Engineer: A glutamate on a target helix sits ringed by antibody hydrogen bonds. The target is a CopG-like ribbon-helix-helix domain-containing protein from Cyanophyceae, and the binder is an Fv, numbered sequentially along each chain.

Target: MKRLAGYLPDPVFEYLEKWAEEENRSLSSLVGFVLERAVRERQKERGETMPSKSEPLPDYKNLAQVVMHHLSKLVDSGKFPNGRLKELMSGAAPTEVEVLRIALICGLTEEYVSSLPLNGGSNAKSTSRTK

Starting Fv: VH: QVQLVQSGAEVKKPGASVKVSCKASGYTFTNYFMHWVRQAPGQGLEWMGRIYVQQGVTKYAPRLQDRVTMTRDTSTSTVYMELSSLRSEDTAVYYCARSLSLKNIYWGQGTTVTVSS VL: DVVMTQSPLSLPVTLGQPASISCKSSQSLLDSDDDTILNWFQQRPGQSPRRLIYWISKLDSGVPDRFSGSGSGTDFTLKISRVEAEDVGVYYCMQAESDPPTFGQGTRLEIK

Modelled complex:
């Protein structure tokens, strides 16, 4: 994957920011998706054929689905201790830094990741405190 | 826009409990962590704990774990911090703070709790 | 717990001169990339704290560019290039890389 940088007129940039927010994805993730779609449309117009490489991000039902869908990237990041990703897939609550790292690695916003329900029986309604 | 309004000052005797509220507005309450931080007179900031508001899951500072309870009420967009078995060293200003790592942090105005005989 | 140690604890500065505050962690915070969660807060007299810098060096929204942050591993620094009267207050570093989050003791900046 190669990096692209450029400048946009303010109204276009602001619209893309709003669009990314509406779809609960990072601006960079949205821009990549839109540009790949535009390239594919131009290829169709010219009679060129290439396999699609981009798809919309799925709607996740819970945090465990995000972790499962992006598991290889999360493992390869080295940001999670051994066994921690399995705990998160089983419905453990993330820390604030884990919300950040999941968001960055998976191309999502922190607000979206933190808004997702937890899945799994063991962490649901975990209100146990040492008192 | 974003606003955290805390309950008023409290004067308590040793051994009592105090419950401080923090009412949030201007954002989606369940999308953020809420932290509690206190500051004794003339002293630095001490992290007390946080609540993952979406699910009500808490993490407390080990020093306070036996005495602190944090809860939330999503219907009123309010977080509560309760500290029991109060001691004179619990005299402090108590702050709530809304947080995600990359987003602006907003603080409540602070609640003074005074513990005296 | 990670202990954050600030120096100096009291920092008198002449208006218009630079100021520098050190923060040292009891264990390395660096994880081989630039996403270390090390923040700096300002608390003006009688006010709630305000975040100035996140991720070691990123300025928070509305923070003047005379503030800058740097560091890695165990050693982190907040700098003010030219101190203004409104900079009076107490400055705290805070790490959130390792649970629980921990603050430094604070550095009181005063105009002399």
């Amino acid at each position: 994957m190669k990096r692209l940088a450029g400048y946009l007129p303010d109204p276009v940039f602001e619209y893309l920011e709003k669009w990314a927010e509406e779809e609960n994805r990072s601006l960079s993730s949205l821009v990549g998706f839109v540009l790949e779609r535009a390239v594919r449309e131009r290829q169709k117009e010219r009679g060129e054929t290439m396999p699609s490489k981009s798809e919309p991000l799925p709607d996740y039902k819970n945090l465990a689905q995000v972790v499962m869908h992006h598991l290889s990237k999360l493992v390869d990041s080295g940001k999670f201790p051994n066994g921690r990703l399995k705990e998160l897939m089983s419905g453990a609550a993330p820390t604030e830094v884990e919300v950040l790292r999941i968001a960055l690695i998976c191309g999502l916003t922190e607000e979206y990741v933190s808004s997702l329900p937890l899945n799994g029986g063991s962490n649901a309604k975990s209100t146990s405190r040492t008192k | 826009q974003v606003q955290l309004v805390q309950s008023g000052a409290e004067v308590k005797k040793p051994g009592a409990s105090v419950k401080v509220s923090c009412k949030a507005s201007g954002y989606t309450f369940t999308n953020y962590f809420m932290h509690w931080v206190r500051q004794a007179p003339g002293q630095g900031l001490e992290w007390m704990g946080r609540i993952y508001v979406q699910q009500g899951v808490t993490k407390y500072a080990p020093r306070l774990q036996d005495r602190v309870t944090m809860t939330r009420d999503t219907s009123t967009s309010t977080v509560y911090m309760e500290l029991s078995s109060l001691r004179s060293e619990d005299t402090a200003v108590y702050y709530c703070a809304r947080s995600l790592s990359l987003k602006n942090i907003y603080w409540g105005q602070g609640t003074t709790v005074t513990v005296s005989s | 717990d990670v202990v954050m140690t600030q120096s100096p604890l009291s920092l008198p500065v002449t208006l218009g001169q630079p100021a520098s505050i050190s923060c040292k962690s009891s264990q390395s915070l660096l994880d081989s990339d630039d996403d270390t969660i090390l923040n700096w807060f300002q608390q003006r007299p009688g006010q709630s704290p305000r975040r100035l810098i996140y991720w070691i060096s990123k300025l928070d929204s509305g923070v003047p560019d005379r503030f800058s942050g740097s560091g890695s591993g165990t050693d982190f620094t907040l700098k003010i290039s030219r101190v203004e009267a409104e900079d009076v207050g107490v400055y705290y570093c805070m790490q959130a890389e390792s649970d629980p989050p921990t603050f430094g003791q604070g550095t009181r900046l005063e105009i002399k």

Analyst: That residue is target Glu96, met by heavy-chain His35, Ser99 and the CDR-H3 backbone. Every structure and change in binding here is a prediction, with nothing measured.

Engineer: What does heavy-chain Tyr32→Arg + Lys103→Asn do? Both original residues lie against target Glu111, and the tyrosine hydrogen-bonds to it.

Analyst: Predicted affinity falls. Arg32 forms a salt bridge with Glu111, but Asn103 hardly reaches the target and the antibody shifts. The charge pair may not repay the lost packing.

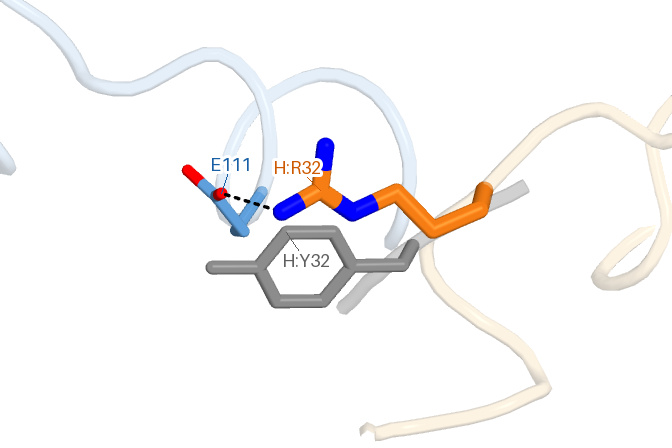
Heavy-chain Tyr32→Arg beside target Glu111, with the old side chain gray, the new one orange and the target blue. The close-ups each come from a single predicted structure, whose polar contacts are dashed; the discussion ignores those that don't recur across predictions.

Engineer: And heavy-chain Phe33→His? The phenyl ring rests on target Thr95, Glu96 and Val99.

Analyst: Predicted binding is weaker. Histidine hydrogen-bonds to Glu96 but leaves Thr95 and Val99, while heavy-chain Leu100 loses its backbone bond to Glu96. A nonpolar ring probably suits this patch better.

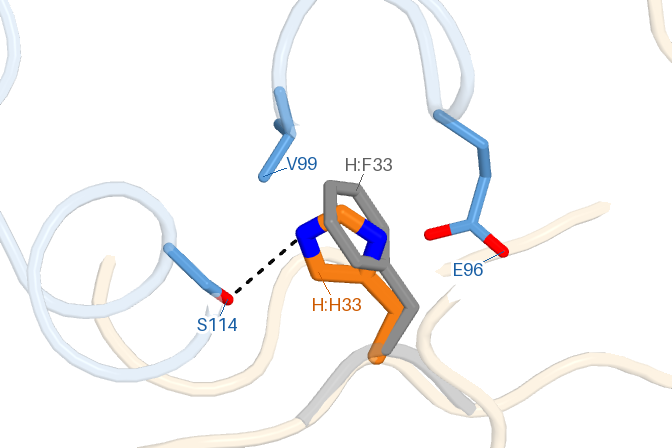
Heavy-chain Phe33→His overlaid near target Glu96, Val99 and Ser114.

Engineer: What about heavy-chain Phe33→Val + Ser101→Thr? Ser101 touches target Leu100 and bonds through its backbone to target Glu96 and Glu110.

Analyst: This variant is predicted to bind more weakly. Val33 only grazes Glu96, the pose moves, and Thr101 lacks the backbone bond to Glu96. Valine may be too short to replace the ring, though the edits are not separated.

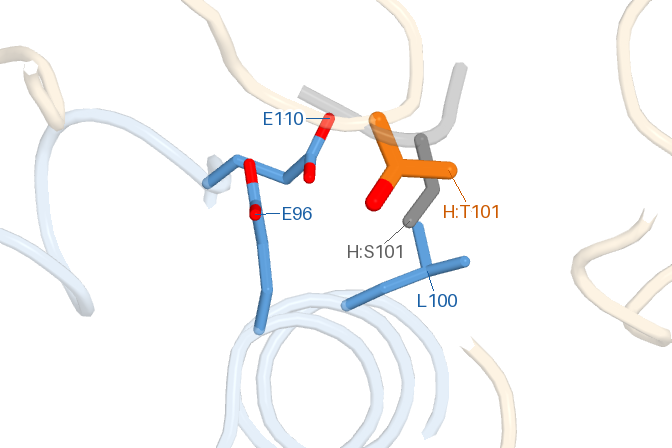
Heavy-chain Ser101→Thr with target Glu96, Leu100 and Glu110.

Engineer: Heavy-chain Tyr52 contacts target Ala93, Pro94, Ser114 and Leu118, bonding to the Ser114 backbone. How does Tyr52→Asn fare?

Analyst: Predicted affinity rises, and this becomes the parent sequence, the baseline until something beats it. Asn52 bonds to the Pro94 backbone, while heavy-chain Gln55 reaches target Ala93 and the backbone of target Leu116. The loop may settle better against these target loops.

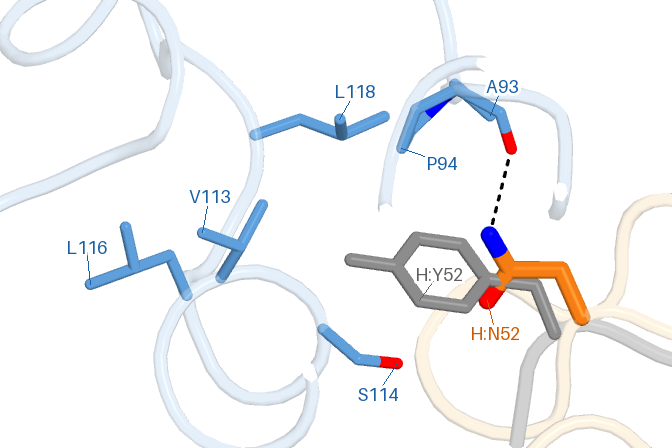
Heavy-chain Tyr52→Asn among target Ala93, Pro94, Ser114 and Leu118.

Engineer: Consider heavy-chain Asn31→Asp + light-chain Asp35→Glu. Asn31 touches target Ser115 and makes a backbone bond to target Ser114; Asp35 pairs with target Lys79 and Arg101.

Analyst: Predicted binding is weaker than for the parent sequence. Asp31 keeps the backbone bond but lies against target Glu111, and Glu35 retains Arg101 without Lys79. Repulsion between acids or the lost salt bridge could be responsible.

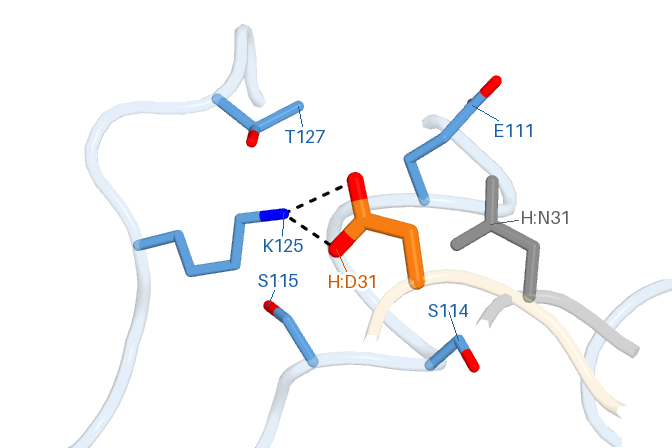
Heavy-chain Asn31→Asp near target Glu111, Ser114 and Ser115.

Engineer: What of heavy-chain Leu102→Phe + light-chain Pro100→Leu? Leu102 touches target Leu100 and Glu110, with a backbone bond to the latter. Pro100 has no lasting contact.

Analyst: The pair is predicted to bind more tightly, so both edits enter the parent sequence. Phe102 lies against target Glu96 and gives it a backbone bond; the new light-chain leucine makes no stable contact. Heavy-chain Asn31 also gains target Glu111, and light-chain Asp99 meets target Thr95. Fuller enclosure of Glu96 may help, but neither edit can be credited alone.

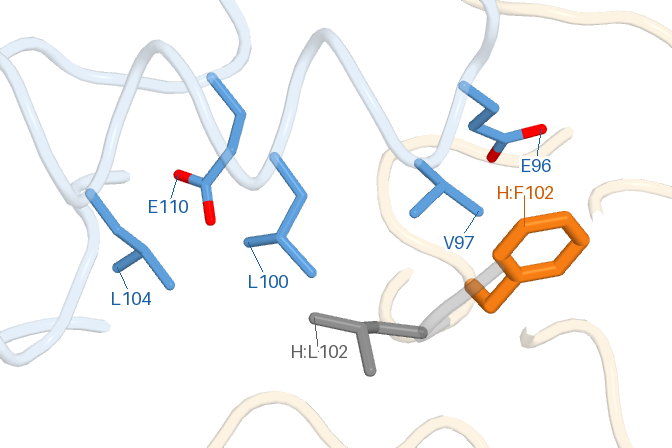
Heavy-chain Leu102→Phe with target Glu96, Leu100 and Glu110.

Engineer: And heavy-chain Phe33→Ile + Phe102→Tyr? Both rings flank target Glu96, and Phe33 also covers target Thr95 and Val99.

Analyst: Predicted affinity falls sharply. The antibody cannot be placed reliably, so there are no contacts to explain why.

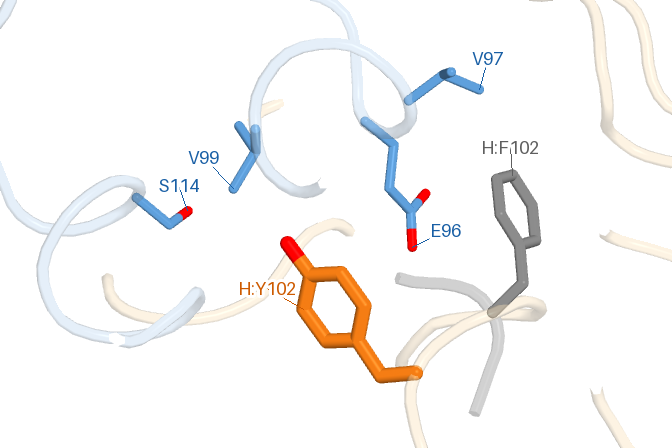
Heavy-chain Phe102→Tyr laid onto the earlier pose, near target Glu96, Val97 and Val99.

Engineer: How about heavy-chain Leu100→Tyr + light-chain Ala96→Leu? That heavy-chain leucine touches target Glu110 and Glu111, its backbone bonding to target Glu96. The alanine just brushes target Val97.

Analyst: Predicted binding is much weaker. Tyr100 keeps the backbone bond but turns to target Leu100, and Leu96 presses on Val97. The pose changes, and heavy-chain Ser101 and Phe102 lose their backbone bonds to Glu96. Added bulk probably displaces the loop.

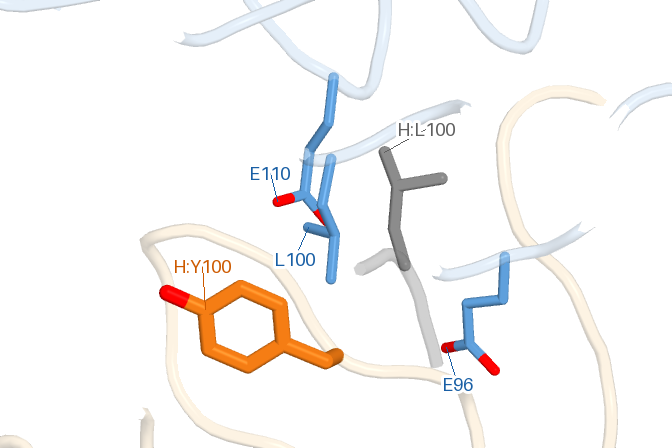
Heavy-chain Leu100→Tyr overlaid near target Glu96, Leu100 and Glu110.

Engineer: Light-chain Glu97 forms a salt bridge with target Arg101. What happens with Glu97→Tyr?

Analyst: Predicted affinity is about unchanged, and the parent sequence stays. Tyrosine finds no steady partner, but light-chain Asp31 pairs with target Lys79 and Arg101, which may compensate.

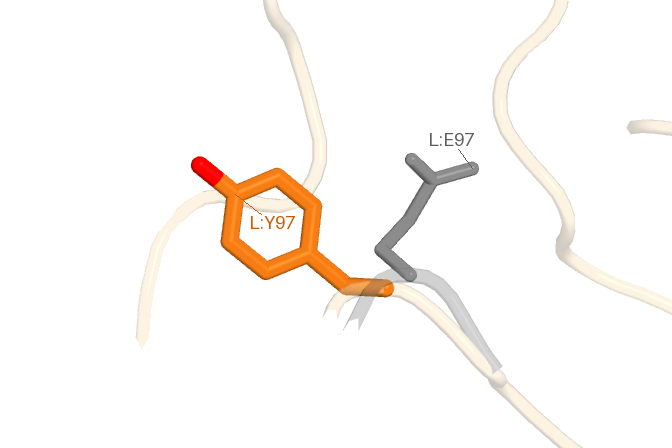
Light-chain Glu97→Tyr overlaid, with no target residue close enough to draw.

Engineer: And heavy-chain Arg50→Gln + light-chain Ile37→Tyr? Arg50 skims target Thr95, while Ile37 is in marginal contact with target Val97 and Leu100.

Analyst: This one is predicted to bind far more weakly. Gln50 scarcely reaches target Glu96, and Tyr37 sits against Val97 and Leu100. These contacts do not explain so large a loss.

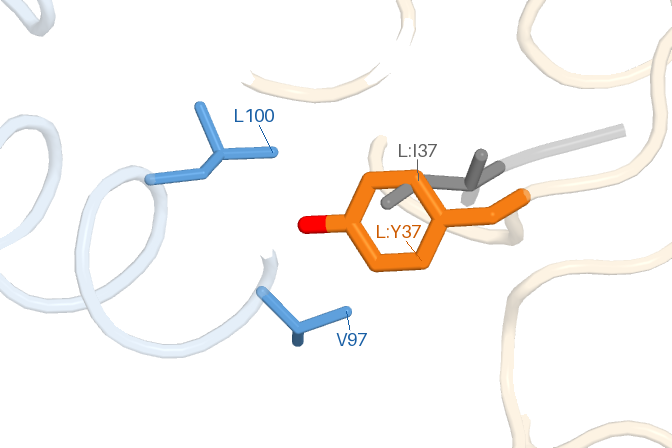
Light-chain Ile37→Tyr beside target Val97 and Leu100.

Engineer: What does heavy-chain Asn52→Lys + Gln55→Val give? In the current parent sequence, Asn52 only grazes target Pro94, and Gln55 rests on target Ala93 and Leu118.

Analyst: Predicted binding is stronger, and both edits carry forward. Lys52 lies along Pro94 and bonds to the backbone of target Ser114, Val55 keeps Leu118, and heavy-chain Lys103 gains a salt bridge to target Glu110. Lysine's reach and valine's nonpolar surface could each contribute.

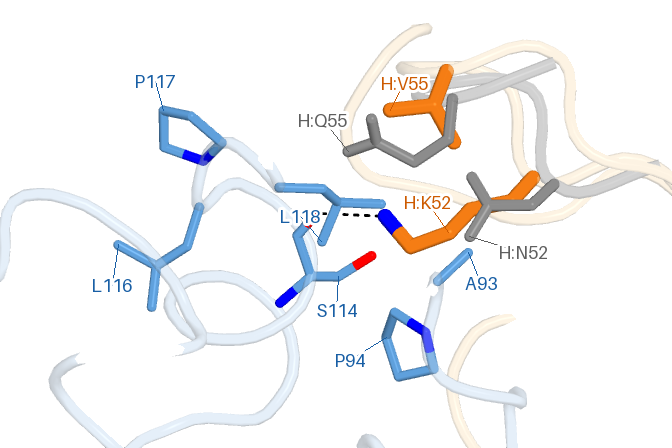
Heavy-chain Asn52→Lys + Gln55→Val with target Ala93, Pro94, Ser114 and Leu118.

Engineer: Suppose that lysine changes, in heavy-chain Lys52→Phe + light-chain Asp99→Tyr. Asp99 touches target Thr95.

Analyst: Predicted affinity holds roughly level, and neither edit is kept. Phe52 covers target Pro94 and Ser114, while Tyr99 has no persistent contact. Heavy-chain Gln54 takes over bonding to the Ser114 backbone, perhaps making up for the lysine.

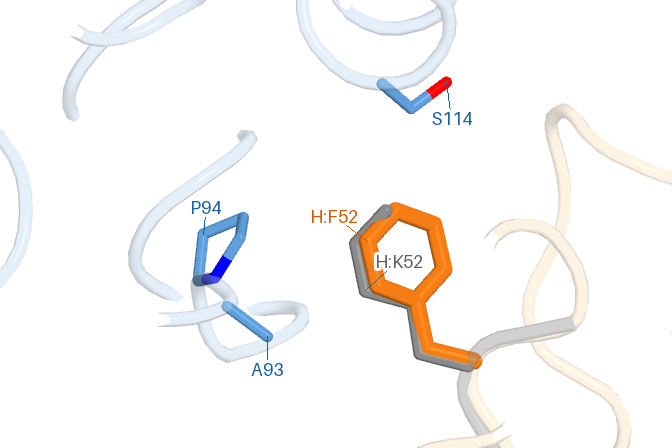
Heavy-chain Lys52→Phe overlaid near target Ala93, Pro94 and Ser114.

Engineer: What about the trial with heavy-chain Ser101→Thr + light-chain Glu97→Arg? Ser101 touches target Leu100 and gives target Glu96 a backbone bond; Glu97 pairs with target Arg101.

Analyst: Predicted binding is much the same, so the parent sequence stands. Thr101 keeps its contacts and adds target Val99 and Glu110, but the salt bridges from light-chain position 97 and heavy-chain Lys103 disappear. Gains and losses may cancel.

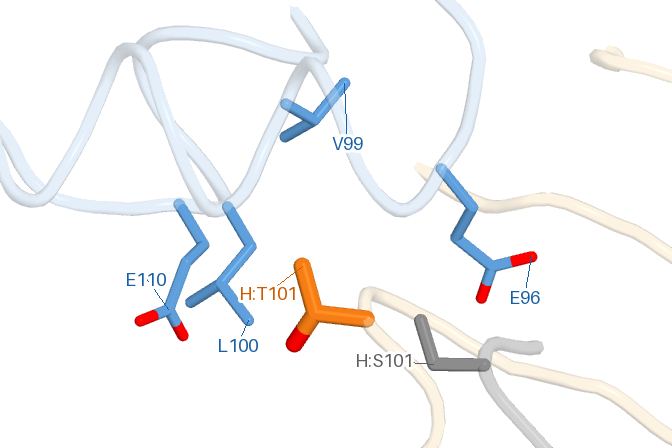
Heavy-chain Ser101→Thr among target Glu96, Val99, Leu100 and Glu110.

Engineer: And heavy-chain Ser99→Ala + Phe102→Arg? Both existing residues hydrogen-bond to target Glu96, which the ring also touches.

Analyst: Predicted affinity falls. Alanine has no hydroxyl to offer, Arg102 moves to target Leu100 and Glu110, and heavy-chain Leu100 loses its backbone bond to Glu96. Stripping partners from that glutamate is the likely cost.

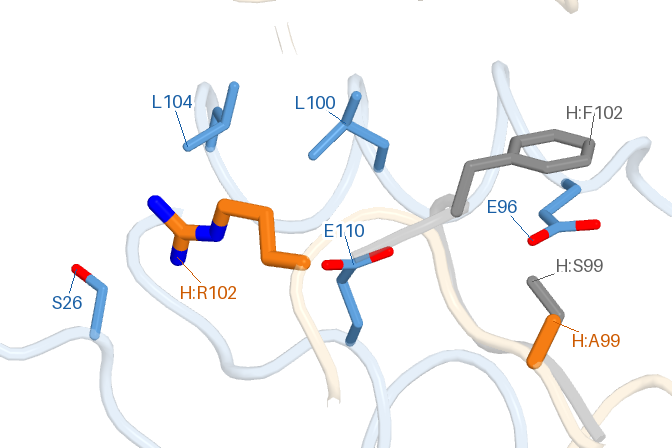
Heavy-chain Ser99→Ala + Phe102→Arg overlaid near target Glu96, Leu100 and Glu110.

Engineer: Heavy-chain Tyr32 still leans on target Glu111 and bonds to it. What does Tyr32→Asp do?

Analyst: The variant is predicted to bind more weakly. Asp32 holds no contact, and heavy-chain Asn31 also lets go of Glu111. Like charges may repel, but since the arginine variant also lost ground, the missing ring probably matters too.

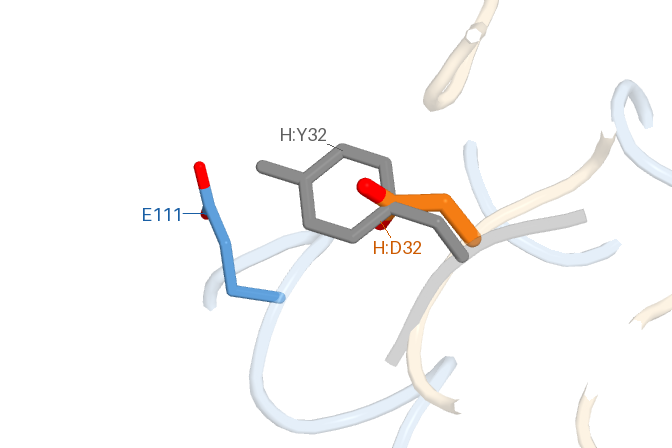
Heavy-chain Tyr32→Asp beside target Glu111.

Engineer: Which design ranks highest overall?

Analyst: The one carrying heavy-chain Tyr52→Lys + Gln55→Val + Leu102→Phe + light-chain Pro100→Leu. Its predicted binding is far stronger than that of the starting Fv, and its interface is modelled with confidence.

Sequence: VH: QVQLVQSGAEVKKPGASVKVSCKASGYTFTNYFMHWVRQAPGQGLEWMGRIKVQVGVTKYAPRLQDRVTMTRDTSTSTVYMELSSLRSEDTAVYYCARSLSFKNIYWGQGTTVTVSS VL: DVVMTQSPLSLPVTLGQPASISCKSSQSLLDSDDDTILNWFQQRPGQSPRRLIYWISKLDSGVPDRFSGSGSGTDFTLKISRVEAEDVGVYYCMQAESDLPTFGQGTRLEIK

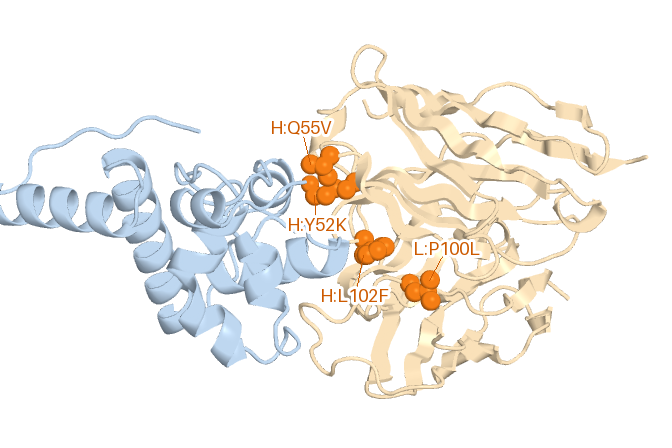
The whole final complex, with the target pale blue, the binder pale orange and side chains that differ from the start as orange spheres.

Engineer: So what does this target want from a binder?

Analyst: The predictions favor surrounding target Glu96 with hydrogen-bond donors: heavy-chain His35, Ser99 and the backbone of positions 100 to 102, flanked by phenylalanines at heavy-chain 33 and 102. Heavy-chain Tyr32, Leu100 and a neutral Asn31 suit target Glu111, with heavy-chain Lys103 facing target Glu110. Heavy-chain 52 does well with a side chain spanning target Pro94 and Ser114, alongside a nonpolar heavy-chain 55 against target Leu118. Light-chain acids complement target Lys79 and Arg101, although light-chain Glu97 is replaceable.

They disfavor acids near target Glu111, smaller or polar residues at heavy-chain 33, and bulk that pulls CDR-H3 off Glu96. Heavy-chain Arg50 and light-chain Ile37 are also best left alone, though like several of these preferences, that rests on paired edits.